# A minibinder on the helix and strand edge of a Roadblock/LAMTOR2 domain

The binder covers a largely hydrophobic surface between a helix and an exposed β-strand of its target, a Roadblock/LAMTOR2 domain-containing protein from Thermoleophilia. The 93-residue minibinder lays its helix 1 across this surface and pairs its strand 3 with the strand edge.

Target sequence: MRPPASTPALALRDLSELTTDVRAAIVLGTDGSLLAAEPERGDLGERLRELTLAVLEGADAAGGEPPTEVEIATQAGAVYVVRGKGSALALVAGRFTLSSLMRYDLRRMLADLGEGSG

Starting binder: NNLLKIALLAVLLLFPEYLYGESPDLNSSAIEAFKKKYGSDKVSLKIEKIEKGKNSLTAYLTLRFPAKDPDGKEIEVTVKIRITYYFDDKKNQ

A model of the two together, with the target as the first chain:
Amino acid sequence: MRPPASTPALALRDLSELTTDVRAAIVLGTDGSLLAAEPERGDLGERLRELTLAVLEGADAAGGEPPTEVEIATQAGAVYVVRGKGSALALVAGRFTLSSLMRYDLRRMLADLGEGSG
Amino acid sequence: NNLLKIALLAVLLLFPEYLYGESPDLNSSAIEAFKKKYGSDKVSLKIEKIEKGKNSLTAYLTLRFPAKDPDGKEIEVTVKIRITYYFDDKKNQ
């Protein structure tokens, strides 16, 4: 028997507990609506939503094939954006994350959320 | 244009002051540049290198913009940015 699918909020909390140096994260629905944010503080989720949608718009407008993942890295940390058919995830991480591990965890989380959709 | 949007997102999201709802001078300058959609002649973006992978594309960028330090003195902030786009193995038709 498979475990039940996590809600977006529970999935983000689980991710932040299992992953080093997560500073903020959101889950977006197919229409770009904010489904969850971690931490839940003021307008942080809404700010991340607006900026995440701007990243995806910019990546899509570059022409050619739309990417499924975008990583934006600096010496201070990194932002990861992944999307599937039903939702998108964005995560702000510090300096001590591994790109391939983070992207794997985000892709798995995205897939798990899709299992629960009705 | 699109790279500048993404570079400004990286700066905004990686500054802890932006994440916690404070309005420090550094975040304010980056936010103003973003809201003007790259119209400010004080914000510059240079593409240093582009690398192609099997299913990825990586751009190395240098972003510069004016900001104020905690004492109110104007400084130029320089941020080196790596943006990697990943694509599915299967191709869209």
């Amino acid at each position: 028997m498979r475990p039940p699918a996590s809600t977006p909020a529970l999935a983000l909390r689980d991710l932040s507990e299992l992953t080093t140096d997560v500073r903020a994260a959101i889950v977006l629905g197919t229409d770009g609506s904010l489904l969850a944010a971690e931490p839940e503080r003021g307008d942080l989720g809404e700010r991340l939503r607006e900026l995440t949608l701007a990243v995806l718009e910019g990546a899509d407008a570059a022409g050619g094939e739309p990417p499924t993942e975008v990583e934006i890295a600096t010496q201070a940390g990194a932002v990861y954006v992944v999307r599937g058919k039903g939702s998108a995830l964005a995560l702000v991480a510090g300096r001590f994350t591994l790109s391939s591990l983070m992207r794997y965890d985000l892709r798995r989380m995205l897939a798990d959320l899709g299992e629960g959709s009705g | 244009n699109n790279l500048l949007k993404i570079a400004l997102l990286a700066v905004l999201l990686l500054f802890p002051e932006y994440l916690y709802g404070e309005s420090p001078d550094l975040n304010s300058s980056a936010i103003e540049a973003f809201k003007k959609k790259y119209g400010s002649d004080k914000v510059s973006l240079k593409i240093e290198k582009i690398e192609k992978g099997k299913n990825s594309l990586t751009a190395y960028l240098t972003l510069r913009f004016p900001a104020k330090d905690p004492d109110g003195k104007e400084i130029e902030v320089t941020v080196k940015i790596r943006i990697t786009y990943y694509f599915d193995d299967k191709k869209n038709q």

All structures and outcomes here are computed predictions, not measurements. Each mutant is built on the baseline, the best design so far. Edited residues are the binder's, and the residues they contact are the target's.

## Helix 1 and the paired strands

The first mutant combines A10L, L14F, N27A and Y85R. Ala10 touches target Ile72, Leu14 lies against Thr74 and Gly77 to Val79, Asn27 has no stable partner, and Tyr85 covers Ala59, Pro67 and Val70. Upon these edits, the complex is predicted to form less readily. Leu10 adds Leu51 and Val79, and Phe14 keeps the same partners. Arg85 gains hydrogen bonds but leaves Val70; a charge may suit this nonpolar patch poorly.

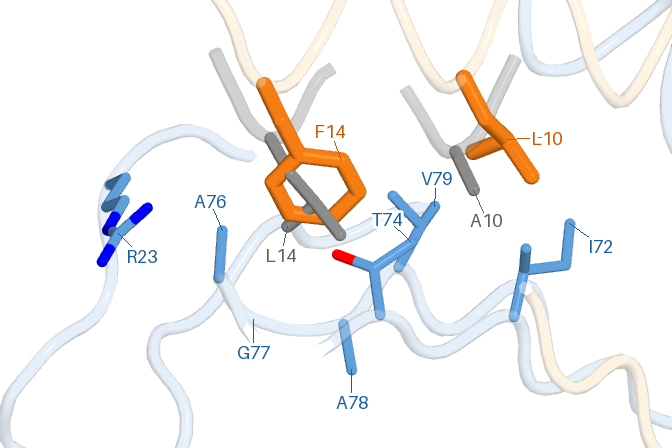
L14F and A10L near target Ile72, Thr74 and Val79, with old side chains gray, new ones orange and target residues blue. Throughout, dashed lines are the polar contacts of just the one model drawn; the text goes by what most predictions agree on, which may be fewer bonds.

R82P replaces an arginine that forms a salt bridge with target Glu71 and a backbone hydrogen bond with Ala73. Binding-wise, the variant is predicted to be severely impaired. No reliable pose emerges. Proline lacks both the charge and the backbone NH, so it probably disrupts strand pairing.

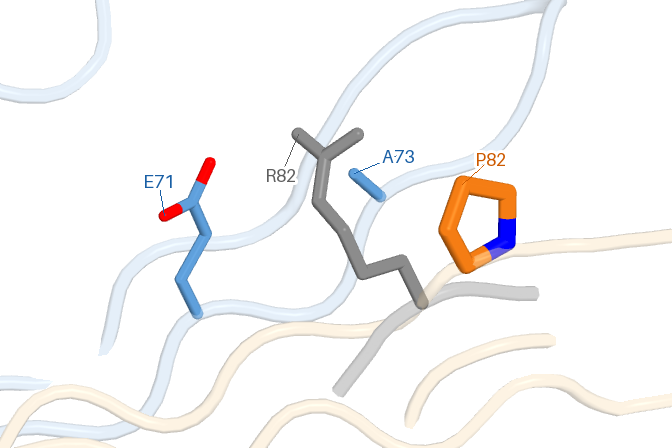
R82P laid onto the earlier pose, beside target Glu71 and Ala73.

T84Y, Y85E, Y86N and F87N rewrite the end of strand 3. Thr84 pairs with target Glu71, Tyr85 covers Ala59, Pro67 and Val70, Tyr86 pairs with Thr68 and Glu69 while touching Arg103, and Phe87 rests on Glu65 to Pro67. Against the baseline, this mutant likely loses on binding. Backbone pairing survives and Tyr84 reaches Arg103, but new polar contacts apparently cannot replace three aromatic rings.

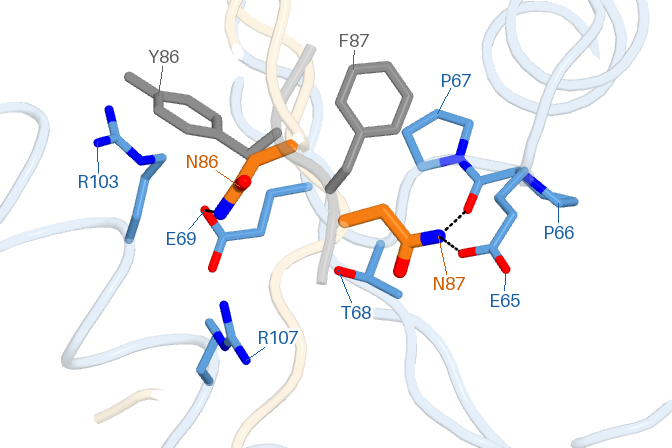
Y86N and F87N along target Glu65 to Glu69 and Arg103.

Next come K5I, L14H, T84D and Y86E. Lys5 forms a salt bridge with target Glu57, Leu14 sits by Thr74, and Thr84 and Tyr86 pair with the strand edge. The computed verdict is inconsequential. The pose shifts, however: Asp84 takes over pairing with Thr68 and Glu69 and attracts Arg103, while Glu86 merely touches Thr68. Ile5 meets Leu51 and Ala54, and His14 hydrogen-bonds to Thr74. The strand seems to slip by two residues into a comparable arrangement.

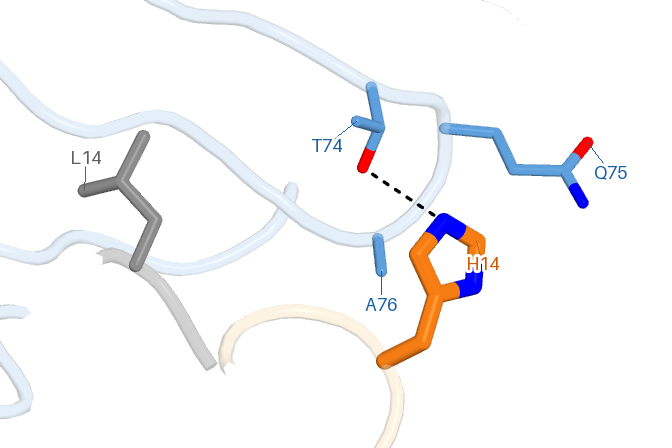
L14H near target Thr74, Gln75 and Ala76, with the old binder laid onto the new pose.

I83Q alters the isoleucine resting on target Ile72. Upon this edit, the complex is predicted to form far less readily. The mutant has no dependable pose, plausibly because a polar amide cannot substitute for hydrophobic packing beside the paired strands.

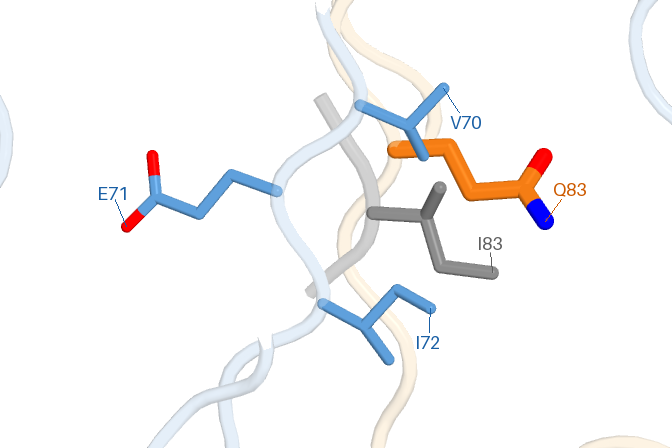
I83Q laid onto the earlier pose, facing target Val70, Glu71 and Ile72.

I6L, L13M, I81W and Y86K arrive together. Ile6 touches target Val55 and Ile72, Leu13 meets Leu48, Leu51, Val79 and Val92, Ile81 grazes Ile72 to Thr74, and Tyr86 lies on Glu69 and Arg103. Modelled binding is severely impaired. Leu6 keeps its partners and Trp81 settles on Ile72 and Thr74, but Met13 loses Leu48. Lys86 places a positive charge near Arg103, and repulsion may contribute.

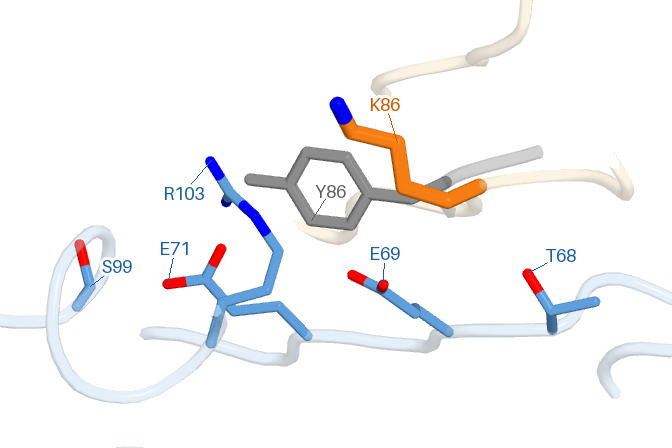
Y86K among target Thr68, Glu69, Glu71 and Arg103.

## Around target Ile72 and the Thr74 turn

A10V enlarges the alanine touching target Ile72. Against the baseline, it likely wins on binding. Val10 now meets Leu51, as does binder Ile6, while binder Tyr18 lets go of Arg47. A small branched side chain probably fills spare room in the hydrophobic surface. A10V is carried forward.

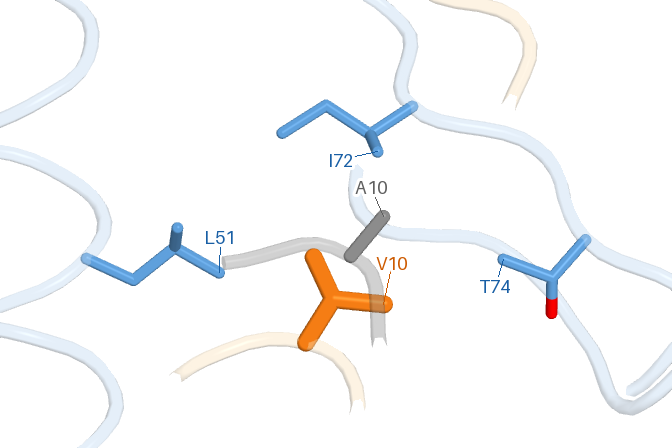
A10V beside target Leu51, Ile72 and Thr74.

In K80Y, I81W, T84S and N92D, only Thr84 starts with a firm contact, pairing with target Glu71. Lys80 and Ile81 skim the region around Ala73, and Asn92 brushes Glu65. The predicted effect is detrimental. Ser84 keeps the pairing, Tyr80 gains a backbone hydrogen bond to Gln75, and Trp81 and Asp92 contribute little. These contacts do not explain the loss.

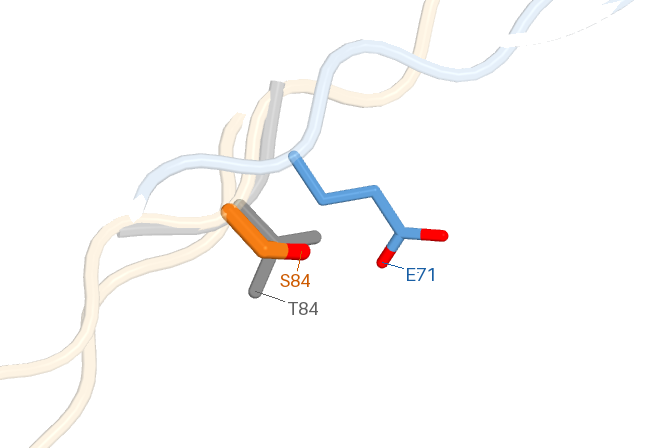
T84S opposite target Glu71.

L14F alone replaces a leucine that now touches target Thr74 and Gly77. The complex is expected to form about as readily. The ring also reaches Ala76, Ala78, Val79 and Val92, but binder Leu13 loses Leu48 and binder Phe15 loses Thr74, perhaps cancelling the gain. The baseline keeps leucine.

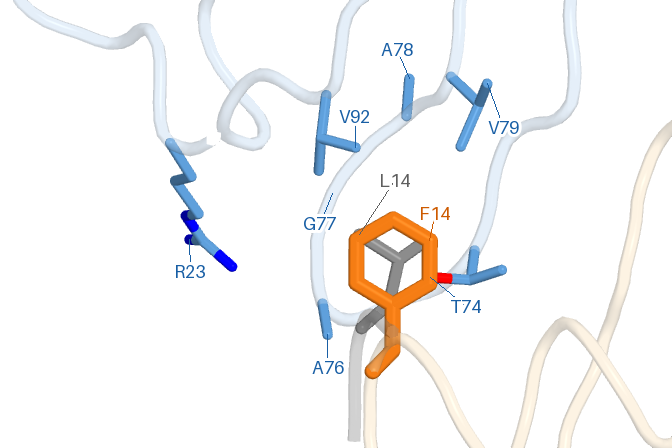
L14F against target Thr74, Ala76 to Val79, and Val92.

F15M, V79L, Y85E and F87Y follow. Phe15 covers target Thr74 to Ala76, binder Val79 grazes Thr74 and Gln75, Tyr85 lies on Pro67 and Val70, and Phe87 on Glu65 to Pro67. Binding-wise, the variant is predicted to be impaired. Met15 loses contact, Leu79 touches Thr74, and Glu85 and Tyr87 keep the same partners. Again, a charge at 85 may be costly.

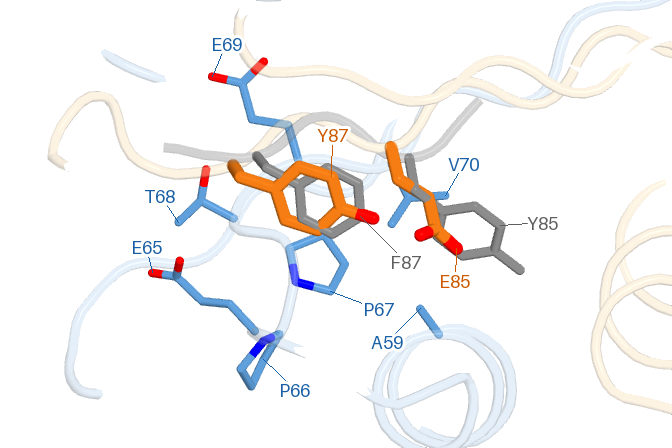
F87Y and Y85E near target Glu65, Pro66, Pro67 and Val70.

K80P changes a lysine that only skims target Ala73 to Gln75. Against the baseline, it likely ties on binding and is not kept. Pro80 is equally peripheral, and is probably tolerated because it lies outside the paired stretch.

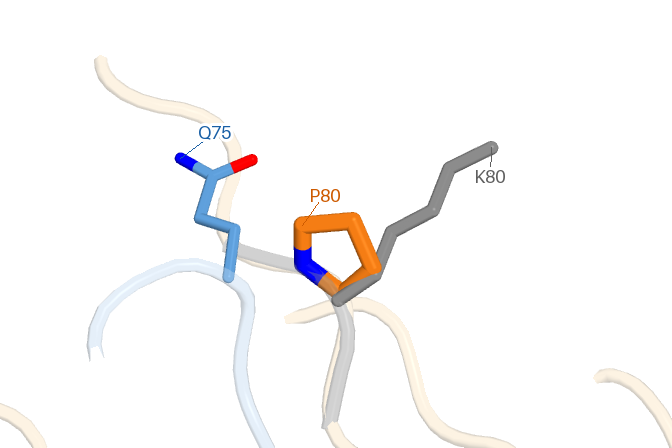
K80P near target Gln75.

L9E, L14F, F15N and A59L form the next mutant. Leu9 touches target Glu50 and Leu51, Leu14 and Phe15 flank Thr74, and binder Ala59 has no lasting contact. The computed verdict is neutral. Glu9 forms a salt bridge with Arg47 and Phe14 reaches Val79 and Val92, which may offset Asn15 losing contact. Leu59 stays off the target.

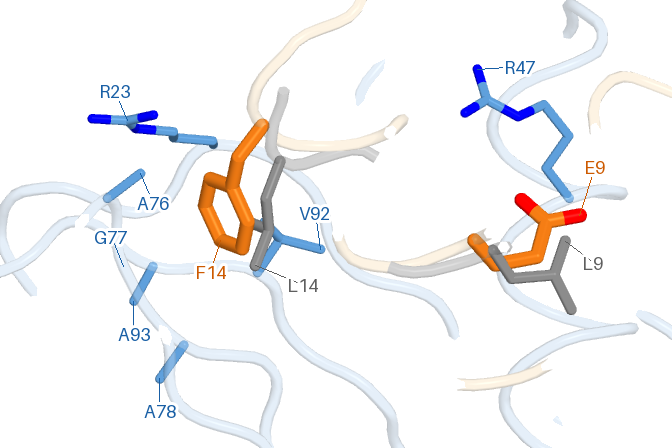
L14F and L9E with target Arg47, Ala76 to Ala78, and Val92.

L14V shortens the leucine on target Thr74 and Gly77. The complex is predicted to form just as readily. Val14 touches Ala76 and Gly77, and its backbone hydrogen-bonds to Arg23. This site appears to accept several sizes.

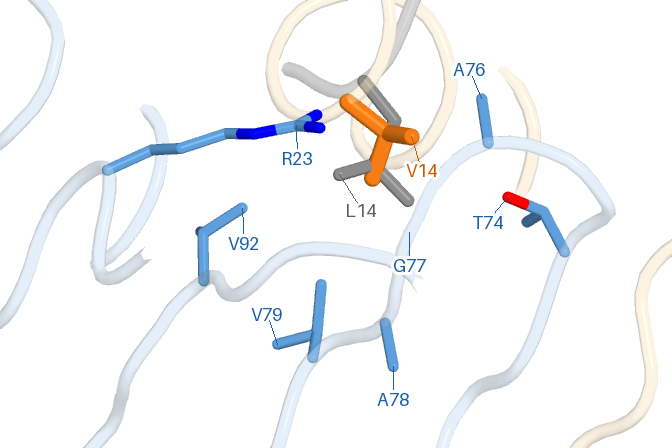
L14V near target Arg23, Ala76 and Gly77.

## The helix ends and the strand edge

N2Q lengthens an asparagine that hydrogen-bonds to the backbone of target Ala54. Predicted binding is essentially unchanged. Gln2 makes the same bond, so either amide seems to serve.

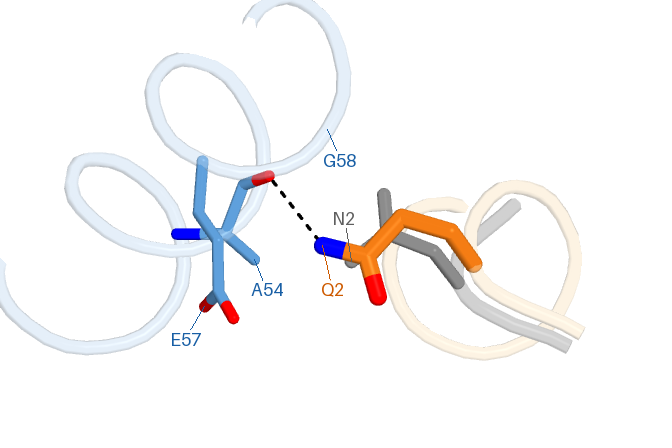
N2Q beside target Ala54, Glu57 and Gly58.

L14F, A30P, V43I and K80P are combined. Leu14 touches target Thr74 and Gly77, Ala30 brushes Glu50, Val43 has no steady partner, and Lys80 skims Ala73 to Gln75. Against the baseline, this mutant likely wins on binding. Phe14 extends to Val79 and Val92, both prolines remain marginal, and Ile43 makes no contact. L14F and K80P each tie alone, so no single edit earns the credit; the prolines might stiffen the binder. All four edits join the baseline.

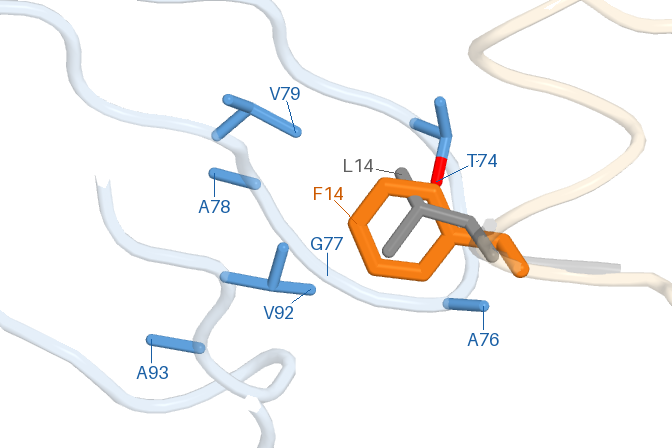
L14F against target Thr74, Ala76 to Val79, and Val92.

Y85F removes the hydroxyl from the ring on target Pro67 and Val70. The predicted effect is inconsequential, and tyrosine stays. Phe85 keeps both partners and adds Ala59, suggesting that the ring is what matters.

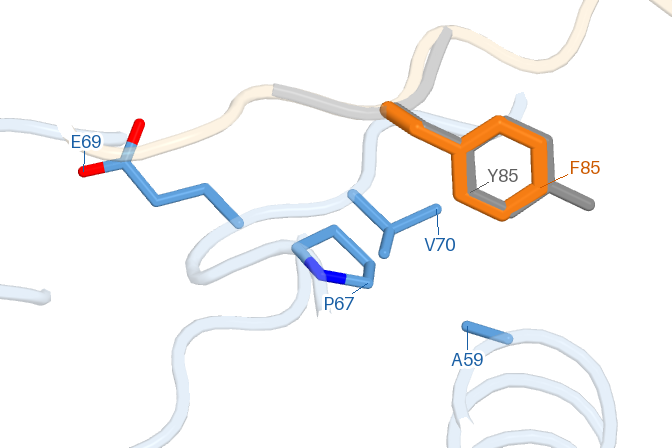
Y85F over target Ala59, Pro67 and Val70.

N2W, I6V, F14Y and P80Q come next. Asn2 bonds to target Ala54, Ile6 touches Leu51, Ala54 and Val55, Phe14 spans Thr74 to Val92's neighbourhood, and Pro80 is peripheral. Upon these edits, the complex is expected to form less readily. Trp2 trades its hydrogen bond for contact with Val55 and Gly58. Tyr14 bonds to the Ala78 and Ala93 backbones but leaves Thr74. Val6 keeps its partners, yet binder Val10 loses Ile72, so looser helix packing may be responsible.

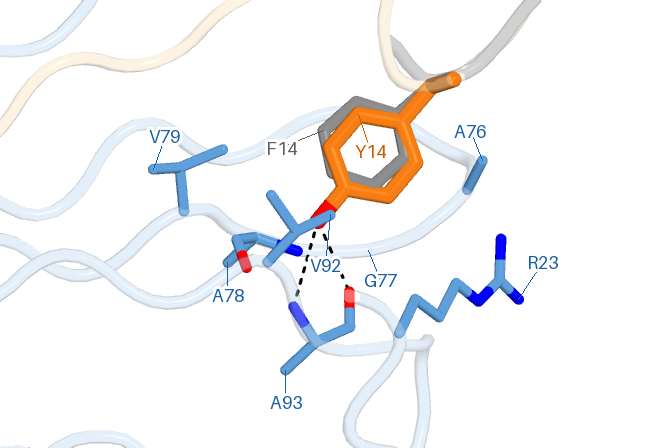
F14Y near target Ala78, Val79, Val92 and Ala93.

F15M, P80E, I83T and Y86A change residues that respectively touch target Ala76, skim Gln75, rest on Ile72, and cover Glu69 and Arg103. Modelled binding is impaired. Glu80 gains a backbone bond to Gln75, but Met15 loses contact, Thr83 only grazes Ile72, and Ala86 keeps its pairing without reaching Arg103. Reduced side-chain packing is the likely cost.

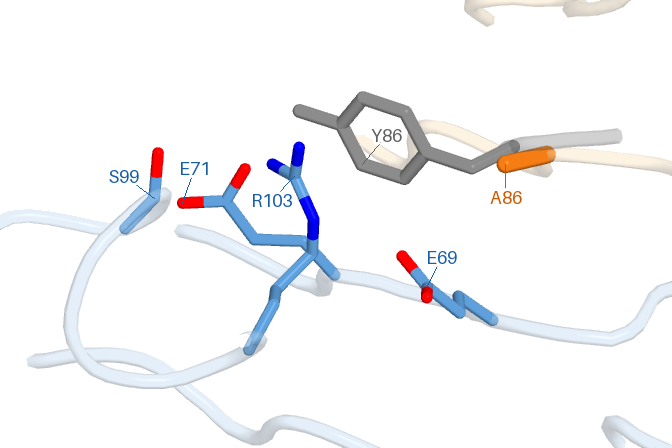
Y86A near target Glu69, Glu71 and Arg103.

V10F, F15T, I83L and D88R replace residues touching, in turn, target Leu51 and Ile72, Ala76, Ile72, and Thr68. Against the baseline, the mutant likely loses on binding. Leu83 keeps Ile72, while Thr15 and Arg88 make little or no contact. Phe10 reaches Ala73, Thr74 and Val79, but binder Ile6, Phe14 and Arg82 each lose a contact, suggesting that the ring crowds them.

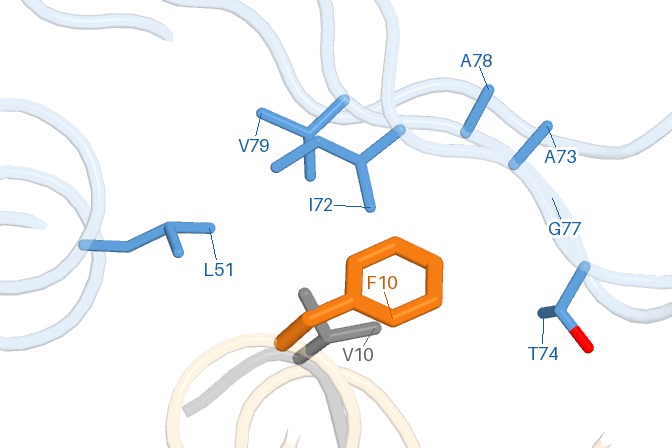
V10F among target Leu51, Ile72, Thr74 and Val79.

## The whole interface

The best design carries A10V, L14F, A30P, V43I and K80P. It is predicted to bind far better than the start, with a confidently modelled interface.

Final binder: NNLLKIALLVVLLFFPEYLYGESPDLNSSPIEAFKKKYGSDKISLKIEKIEKGKNSLTAYLTLRFPAKDPDGKEIEVTVPIRITYYFDDKKNQ

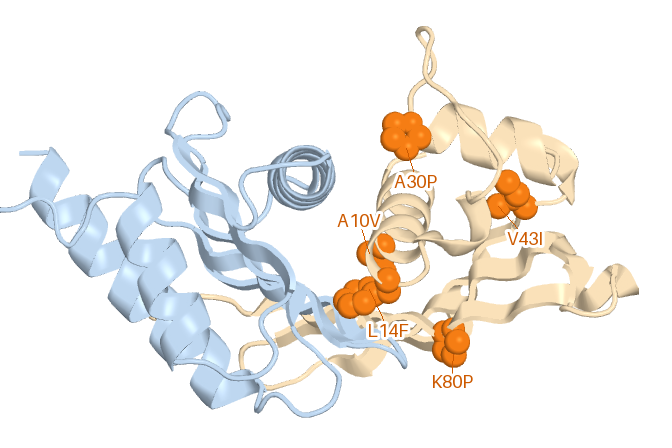
The final complex, target pale blue and binder pale orange, with side chains that differ from the start as orange spheres.

The predictions favor a hydrophobic helix face, with binder Ile6, Leu9 and Val10 around target Leu51. Valine at 10 is the only edit that helps on its own; larger residues there appear only in losing combinations. Position 14 is more forgiving, with phenylalanine reaching target Val79 and Val92.

Along the target's strand edge, they favor unbroken backbone pairing through binder positions 82, 84 and 86, with Arg82 beside target Glu71 and isoleucine at 83 on target Ile72. Aromatic rings at 85 to 87 suit the target's Pro67, Val70 and Arg103. Proline at 82 and glutamine at 83 are the clearest things to avoid. Charges at 85 and lysine at 86 also look unfavorable, though they are seen only alongside other edits.